A phenylalanine stands on an exposed strand of the target, a DUF4279 domain-containing protein from Streptomyces, with a short helix and a second open strand nearby. A 90-residue minibinder was modelled against this site. Every structure and binding change described here is a computer prediction, not an experimental observation.

Target sequence: MERKRSAILRIESTEISIEEMSEITGRQPDTSRRKGSSTRNPQRPLRTNVWELREDVGQDEYLGLALERLWPRILPAEAGMAQLARRGCILRLALVQWISDADPHEPGFGIGPRELGFLASIGALLDVDQYAASGSTRDL

Starting binder: MEIVKTLKVRSKIKNLPKKGTYPIIVKNGSLFIKTKLKKNLSEELKKIIEESKKNPELEVVLVSLKEGEEEEVEVFLDKDGKARKIEKIN

Predicted starting complex, target first:
């Protein structure tokens, strides 16, 4: 099963290039996608440049562990990310997980004051995207 | 004077048959999002809600979502980044 729990710092812009995002943040992205490139539907090209740093953990691991691994990779780039926000980039911390009542103790996650301040300073949206597993969990 | 910053939290849950509820909790300056979905409040969550009535450092907001719906809340931070309040965005 390839289901994963992910913490992703995503920067999007219609105007700022992937290369400029990397230069300003001082980071190389784990994944990127260029404006105008093909999507799964080739008649709907991507409308933004997308730049991402990400950490994944397995379905039986805490999402908080992905966050712990991500923080040291992004906190030092606060000034650059804030600059990108001022130039109109959309920044978000996307937290993605699959949830199941087969694990009745599925953990939540926490974000402390230092990291909350960081997210606010770069104007990021905290975007929580959860999927209920199919089958017996569909009536959560 | 306390400087107030805000952080928007957007939540979406997919593959729900009807509706899921989960809490967003501010405790001691930190933000916690519990991800366990149940139709009814758990005994643990009921205890947290009762404690929040007595503890000014604990605030709980319940988010209720249907498939494909988004809910946004704003988290209010002090100058040190500590979460002090949560409000739903209508």
């Amino acid at each position: 099963m390839e289901r994963k729990r992910s913490a992703i710092l995503r920067i999007e812009s219609t105007e700022i290039s992937i290369e400029e995002m990397s230069e300003i943040t001082g980071r190389q992205p784990d994944t990127s996608r260029r404006k105008g490139s093909s999507t799964r539907n080739p008649q709907r090209p991507l409308r933004t440049n997308v730049w991402e740093l990400r950490e994944d953990v397995g379905q039986d691991e805490y999402l908080g562990l992905a966050l712990e691994r991500l923080w040291p990779r992004i906190l030092p780039a606060e000034a650059g990310m804030a600059q990108l926000a001022r130039r109109g980039c959309i920044l978000r911390l996307a937290l993605v997980q699959w949830i199941s009542d087969a694990d009745p103790h599925e953990p939540g996650f926490g974000i402390g004051p230092r990291e909350l301040g960081f997210l606010a300073s770069i104007g990021a949206l905290l975007d929580v995207d959860q999927y209920a597993a199919s089958g017996s969990t569909r009536d959560l | 004077m306390e400087i107030v910053k805000t952080l928007k939290v957007r939540s979406k849950i997919k593959n729900l048959p009807k509706k899921g509820t989960y809490p967003i909790i501010v405790k001691n300056g930190s933000l916690f999002i519990k991800t366990k979905l149940k139709k009814n409040l758990s005994e643990e969550l009921k205890k947290i809600i009762e404690e929040s009535k007595k503890n000014p450092e604990l605030e709980v907001v319940l988010v209720s979502l249907k498939e494909g719906e988004e809910e946004e809340v704003e988290v209010f931070l002090d100058k040190d980044g500590k979460a002090r309040k949560i409000e739903k965005i209508n």

In the starting model, the binder's first strand, from Lys8 to Lys14, paired through backbone hydrogen bonds with the target's Leu126 to Ala132. Its third strand paired with the target's Phe109 and Ile111. Binder residues Lys5, Leu7, Leu31, Leu77 and Lys82 lay against the target helix running from Pro113 to Ser121. Each mutant was made from the best design so far, the incumbent, and compared with it. All edits were to the binder.

## Mutant 1

A83Q was predicted to weaken binding sharply. The binder's Ala83, in a loop, had only grazed the target's Leu116, and with glutamine there the model could not place the binder reliably. A longer, polar side chain may have had too little room beside that hydrophobic helix residue, though no dependable structure was available to confirm it. The starting design remained the incumbent.

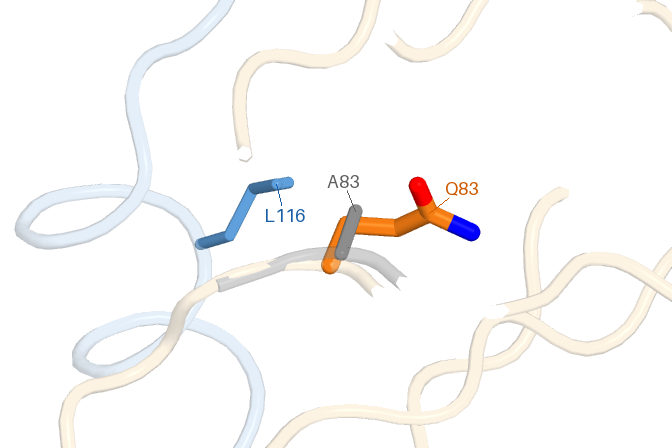
A83Q is shown beside the target's Leu116, with the old side chain in gray, the new one in orange and target residues in blue, as in all the close-ups. Only one of the repeated predictions is pictured each time, with dashes for its possible hydrogen bonds; some don't hold up in repeat predictions, and the text doesn't count them.

## Mutant 2

R10W, G29V and D80W together brought a large drop in predicted binding, and none was kept. The binder's Arg10 had rested on the target's Leu125, near the like-charged Arg92. Its loop residues Gly29 and Asp80 had brushed the target's Pro113, and Gly29 also reached Leu116. The mutant had no trustworthy bound structure. Added bulk near the helix or the loss of a flexible glycine could have been responsible, but the edits could not be separated.

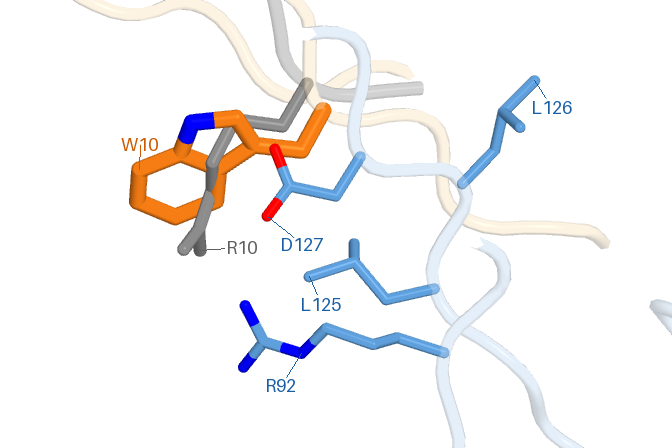
R10W is shown with the target's Arg92, Leu125, Leu126 and Asp127.

## Mutant 3

R10K left predicted binding about the same. Lysine preserved the contact with the target's Leu125 and the backbone hydrogen bonds to Leu126 and Val128, and its charge no longer sat close to Arg92. Since relieving that proximity earned nothing, the repulsion was probably mild. The incumbent kept its arginine.

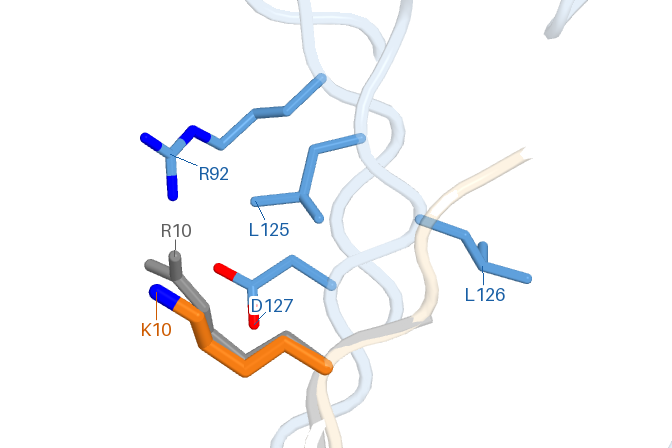
R10K is shown among the target's Arg92, Leu125, Leu126 and Asp127.

## Mutant 4

The combination of K8L, V9I and L31Y was predicted to weaken binding greatly. In the incumbent, Lys8 had bonded to the backbone of the target's Leu126 while Val9 leaned on that residue. Leu31, on the third strand, had bonded to the target's Ile111 and nestled against Leu116. No reliable complex emerged for the mutant. Enlarging both Val9 and Leu31 may have overfilled the space between the proteins, and all three edits were dropped.

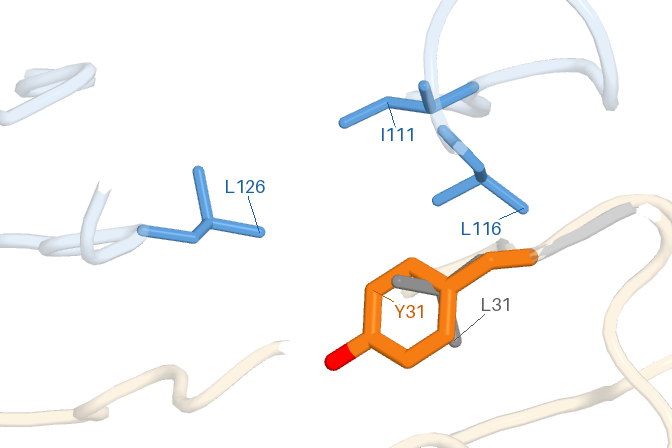
L31Y is shown with the target's Ile111, Leu116 and Leu126.

## Mutant 5

With T35I, predicted binding hardly moved. The binder's Thr35, just past the third strand, had hydrogen-bonded to the backbone of the target's Pro107 and touched Gln130. Isoleucine gave up that bond, stayed against Gln130 and reached the target's Ile99. A hydrophobic contact seems to have roughly repaid a polar one, and threonine stayed.

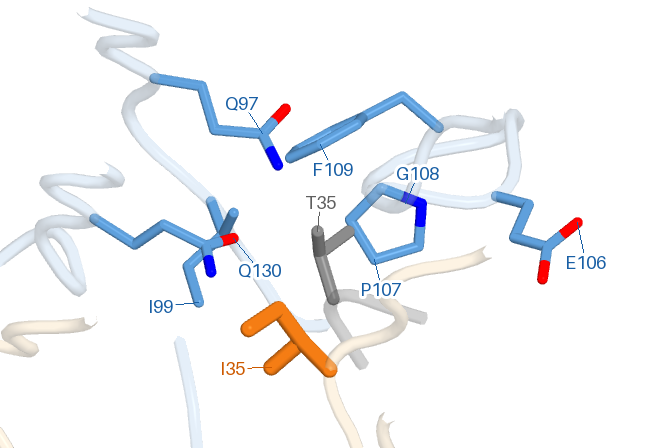
T35I is shown amid target residues including Ile99, Pro107, Phe109 and Gln130.

## Mutant 6

R10K, N15D and K39E made no appreciable difference to predicted binding. Lys10 again held the strand pairing without the close approach to the target's Arg92. In the loop after the first strand, Asp15 skimmed the target's Tyr131 as well as the Ala132 that asparagine had skimmed. Position 39 had no lasting contact with either charge. These peripheral positions appeared to tolerate acidic residues, but the incumbent was unchanged.

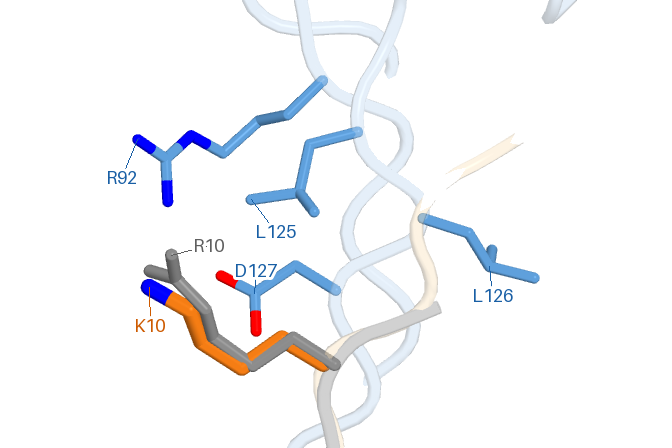
R10K is shown near the target's Arg92, Leu125, Leu126 and Asp127.

## Mutant 7

L31N alone was predicted to weaken binding severely. Leucine had combined a backbone bond to the target's Ile111 with side-chain packing against Leu116, and with asparagine the model found no convincing placement. Asparagine is close to leucine in size, but its amide needs hydrogen-bonding partners that a hydrophobic patch cannot offer, and it is less comfortable in a strand. This single edit suggested that the binder depended on the side chain here as well as the backbone. Leu31 was retained.

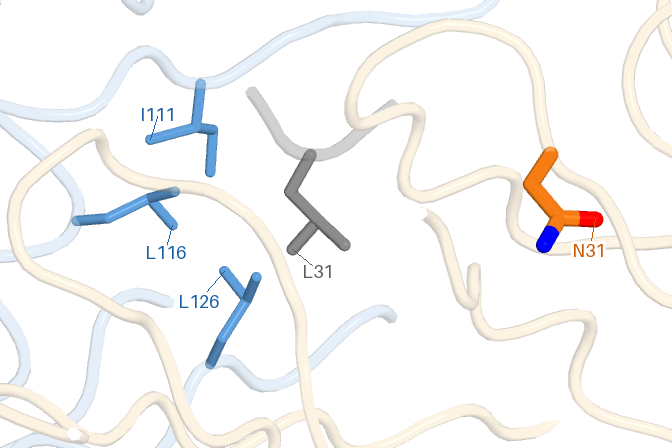
L31N is shown with the target's Ile111, Leu116 and Leu126, the mutant laid onto the incumbent's pose.

## Mutant 8

Predicted binding fell steeply with R10E, S30V and I33R, which were discarded. The binder's Ser30 had lightly touched the target from Ile111 to Pro113 and at Leu116, while Ile33 had both bonded to and lain against Phe109. The mutant's position on the target was too uncertain to read. Glutamate might have been expected to suit the target's Arg92, but any benefit was hidden. Putting a charged arginine against Phe109 in place of isoleucine was one plausible cause of the loss.

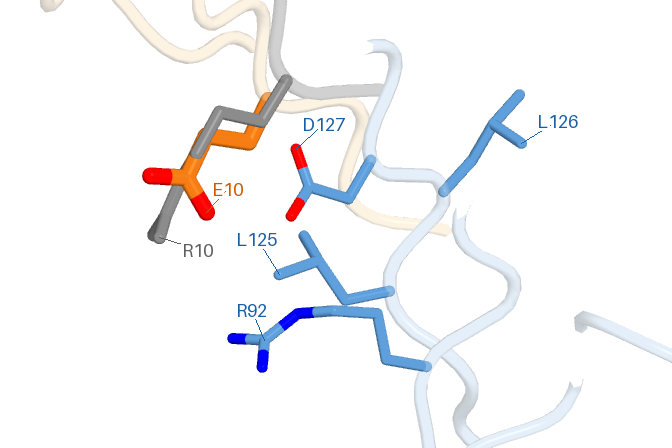
R10E is shown with the target's Arg92, Leu125, Leu126 and Asp127.

## Mutant 9

R10L, L31Y and F32G were together predicted to make binding much weaker. Leu10 kept the strand pairing and the contact with the target's Leu125. Tyr31 kept its bond to Ile111 and touched both Leu116 and Leu126, but Gly32 retained only a trace of the contact that phenylalanine had made with the target's Gly110.

New contacts appeared too, from the binder's Lys8, Ile33 and Thr35 to the target's Leu125, Val128 and Gln130 respectively, so a longer contact list did not mean a better design. Glycine may have loosened the third strand, or tyrosine may have fitted poorly. The incumbent stood.

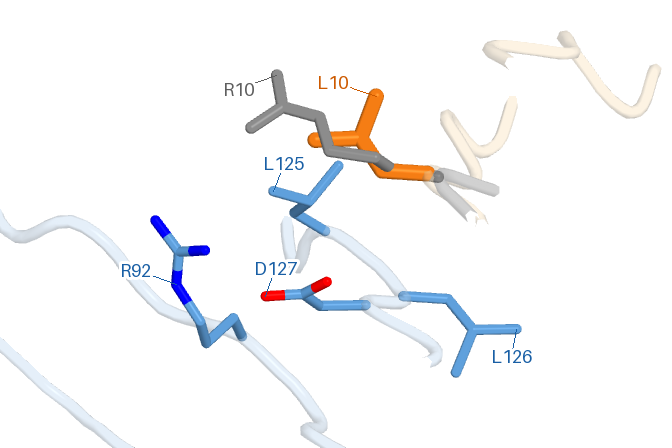
R10L is shown beside the target's Arg92, Leu125, Leu126 and Asp127.

## Mutant 10

A large predicted loss of binding followed L31K, K36S and K82I. Lys31 made no persistent contact, forfeiting both the bond to the target's Ile111 and the packing against Leu116. Ser36 just reached the target's Glu106, and Ile82 sat against Pro113 as lysine had. Elsewhere, the binder's Leu7 picked up the target's Ala120 and Thr35 left Gln130. The charge at position 31 was the likeliest culprit, in keeping with the asparagine result, though it was not tested alone. Nothing was carried forward.

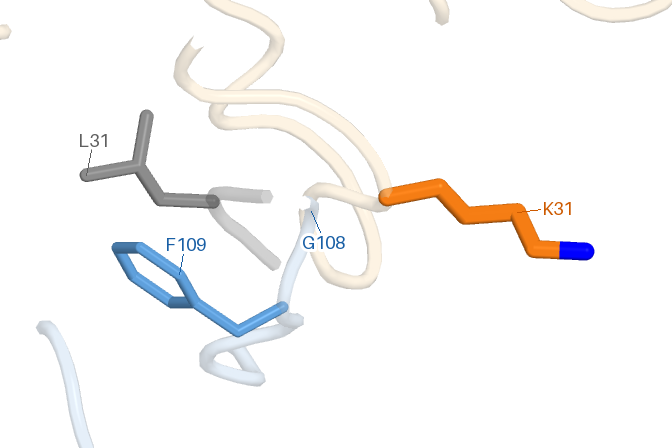
L31K is shown with the target's Gly108 and Phe109, the old binder laid onto the new pose.

## Mutant 11

I13V was essentially neutral for predicted binding. Valine, on the first strand, met the target's Gln130 as isoleucine had, and the binder's Thr35 gained a contact with the target's Gly108. Both side chains are branched and favor strands, so isoleucine's extra carbon apparently mattered little. Ile13 remained.

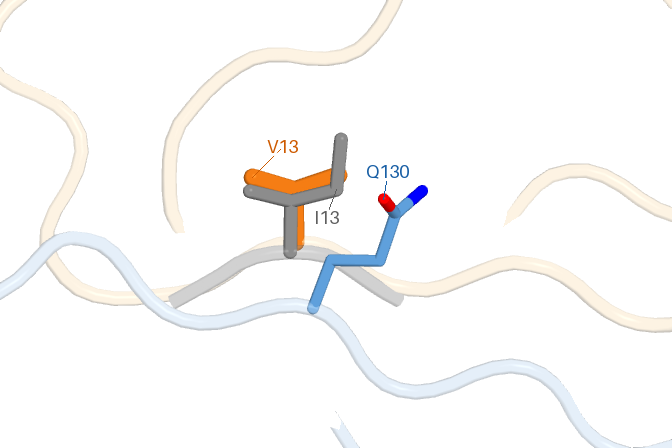
I13V is shown against the target's Gln130.

## Mutant 12

K8A, V9R and K82E were predicted to weaken binding substantially and were not adopted. The old residues had supplied a backbone bond to the target's Leu126, hydrophobic contact with that same leucine, and contact with Pro113. The model could not settle on a complex for the mutant. Arginine at position 9 would have driven a long, charged side chain toward Leu126, a reasonable suspect, although the other edits may have contributed.

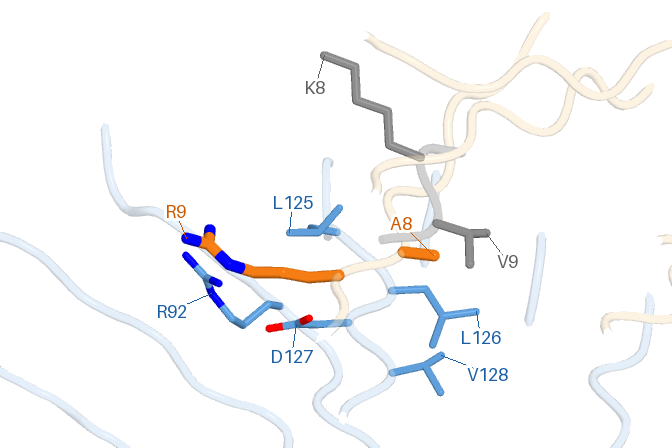
V9R and K8A are shown with the target's Arg92 and Leu125 to Val128, the mutant laid onto the incumbent's pose.

## Mutant 13

S11V was predicted to strengthen binding, and this mutant became the incumbent. Ser11, midway along the first strand, had only grazed the target's Val128. Valine made light contact with both Val128 and Gln130, while the binder's Arg10 slipped off Leu125. Such small changes did not fully explain the gain. Valine favors strands more than serine does and is a better partner for a hydrophobic neighbor, so it may have steadied the paired segment.

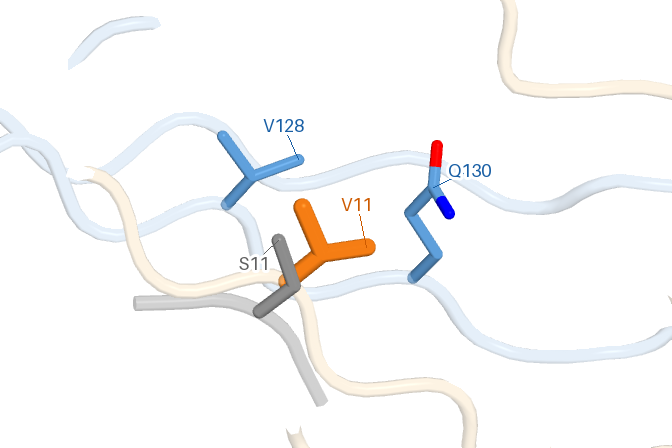
S11V is shown with the target's Val128 and Gln130.

## Mutant 14

N15H, K18E and L31Q cut predicted binding heavily. His15 brushed the target's Ala132 as asparagine had, and Glu18 lost lysine's faint contact with Asp101. Gln31 let go of the target's Ile111 and Leu116 and lay against Gly110 instead. The binder as a whole moved, and its Ile13, Leu16 and Phe32 parted from the target's Gln130, Ala132 and Gly110 respectively. A polar residue at position 31 had again accompanied a disrupted interface, though not in isolation. The S11V design remained the incumbent.

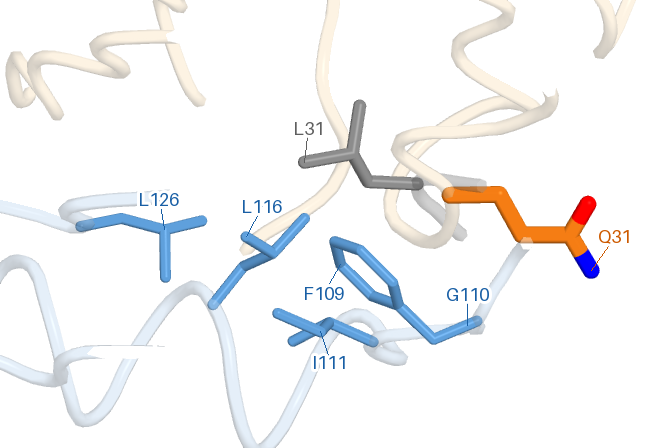
L31Q is shown with the target's Phe109, Gly110, Ile111, Leu116 and Leu126.

## Mutant 15

L16N produced no clear change in predicted binding. Asparagine, in the loop after the first strand, maintained leucine's contact with the target's Ala132 and added Leu140, and the binder's Arg10 returned to Leu125. The substitution that had been so costly at position 31 was tolerated here, probably because this loop lay at the rim of the interface. The incumbent did not change.

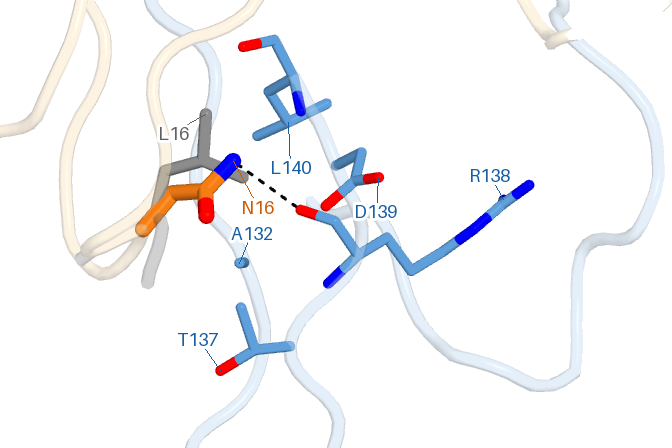
L16N is shown with the target's Ala132 and Thr137 to Leu140.

## Mutant 16

L16N, G20I and E67P together were predicted to strengthen binding, and all three entered the new incumbent. Asn16 now only skimmed the target's Ala132, and neither Ile20, in the second strand, nor Pro67, in a loop, engaged the target. Along the first strand, however, Arg10 regained the target's Leu125, Val11 settled against Val128, and Lys12 formed a salt bridge with Asp127.

Since L16N alone had been neutral, the gain presumably needed at least one of the other edits. Isoleucine in a strand and proline in a loop can each stiffen a fold, which may have presented the first strand better.

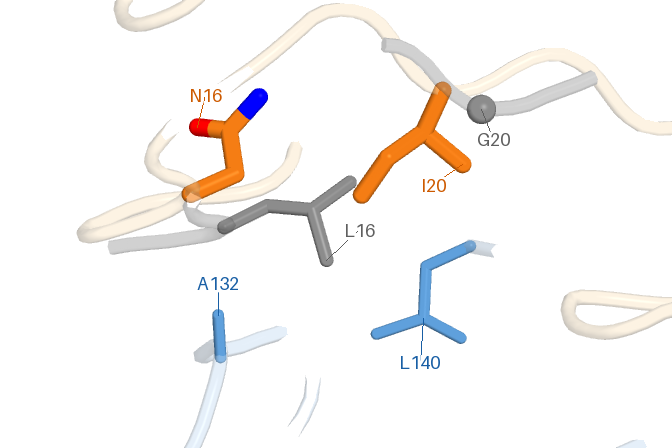
L16N and G20I are shown with the target's Ala132 and Leu140.

## Mutant 17

Predicted binding stayed level with I25M. Position 25, in the binder's second strand, made no sustained contact with the target as either residue. The fold apparently accepted one hydrophobic side chain for another, and the incumbent kept Ile25.

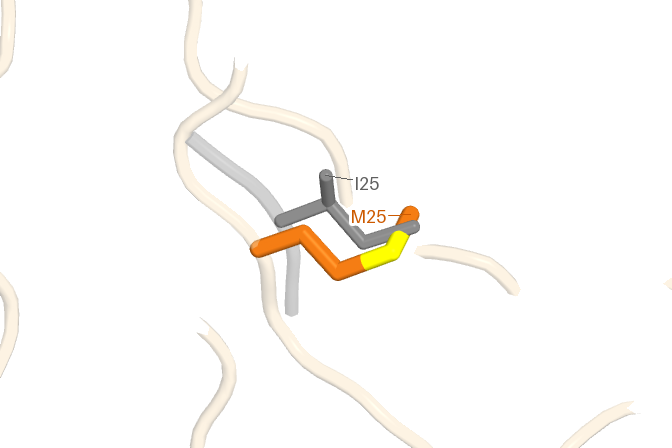
I25M is shown with no target residue close enough to be drawn.

## Mutant 18

L31A, I33M and E44Q were predicted to weaken binding. Ala31 still bonded to the target's Ile111 and touched Leu116. Met33 kept its hold on Phe109 and extended to Val128, and Gln44, in the binder's helix, removed a like-charge approach to the target's Glu106. But the binder's Lys12 lost both its salt bridge with Asp127 and its contact with Asp129.

The decline was milder than with the other mutants at position 31, perhaps because alanine is nonpolar and cannot crowd the site, even if it fills it less well. No single edit could be blamed, and none was kept.

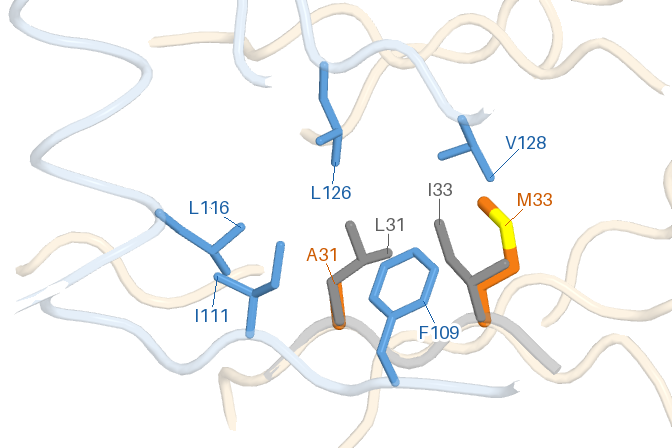
L31A and I33M are shown with the target's Phe109, Ile111, Leu116, Leu126 and Val128.

## What the target wanted

The best design overall was mutant 16, carrying S11V, L16N, G20I and E67P. It was predicted to bind far more strongly than the starting design, and its interface was modelled with confidence.

Final binder: MEIVKTLKVRVKIKNNPKKITYPIIVKNGSLFIKTKLKKNLSEELKKIIEESKKNPELEVVLVSLKPGEEEEVEVFLDKDGKARKIEKIN

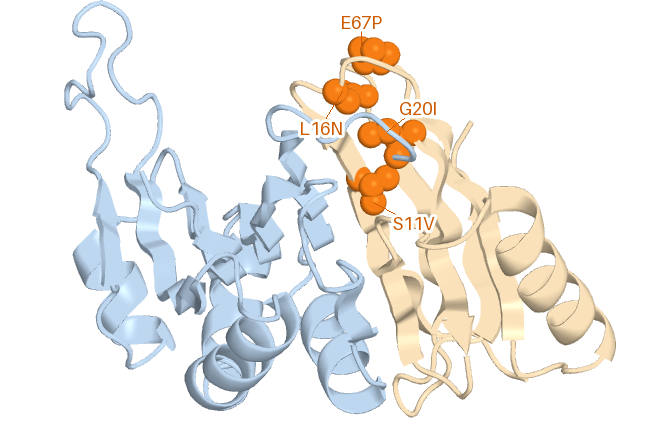
The final complex is shown with the target in pale blue, the binder in pale orange and the side chains that differ from the start as orange spheres.

The predictions favored a binder that paired with both open target strands, Leu126 to Ala132 and Phe109 to Ile111, with fitted hydrophobic side chains alongside. The best-supported requirement was leucine at binder position 31, against the target's Leu116. Every mutant that changed it lost predicted binding, though only asparagine was tested alone. Valine was preferred to serine at position 11, beside the target's Val128. Val9 against Leu126, Phe32 over Gly110 and Ile33 against Phe109 also looked worth keeping, on the weaker evidence of combined edits.

Position 10 accepted arginine or lysine, position 13 isoleucine or valine, and position 35 threonine or isoleucine. In the final model, the binder's Lys12, Lys34 and Lys36 formed salt bridges with the target's Asp127, Glu106 and Asp101 respectively, although their individual worth was not established. Edits away from the interface also appeared able to help.

The predictions argued against polar or charged residues at position 31 and against a longer polar residue at position 83, beside the target helix. More tentatively, they discouraged arginine at positions 9 and 33, glycine in the third strand, and added bulk near the target's Pro113 and Leu116.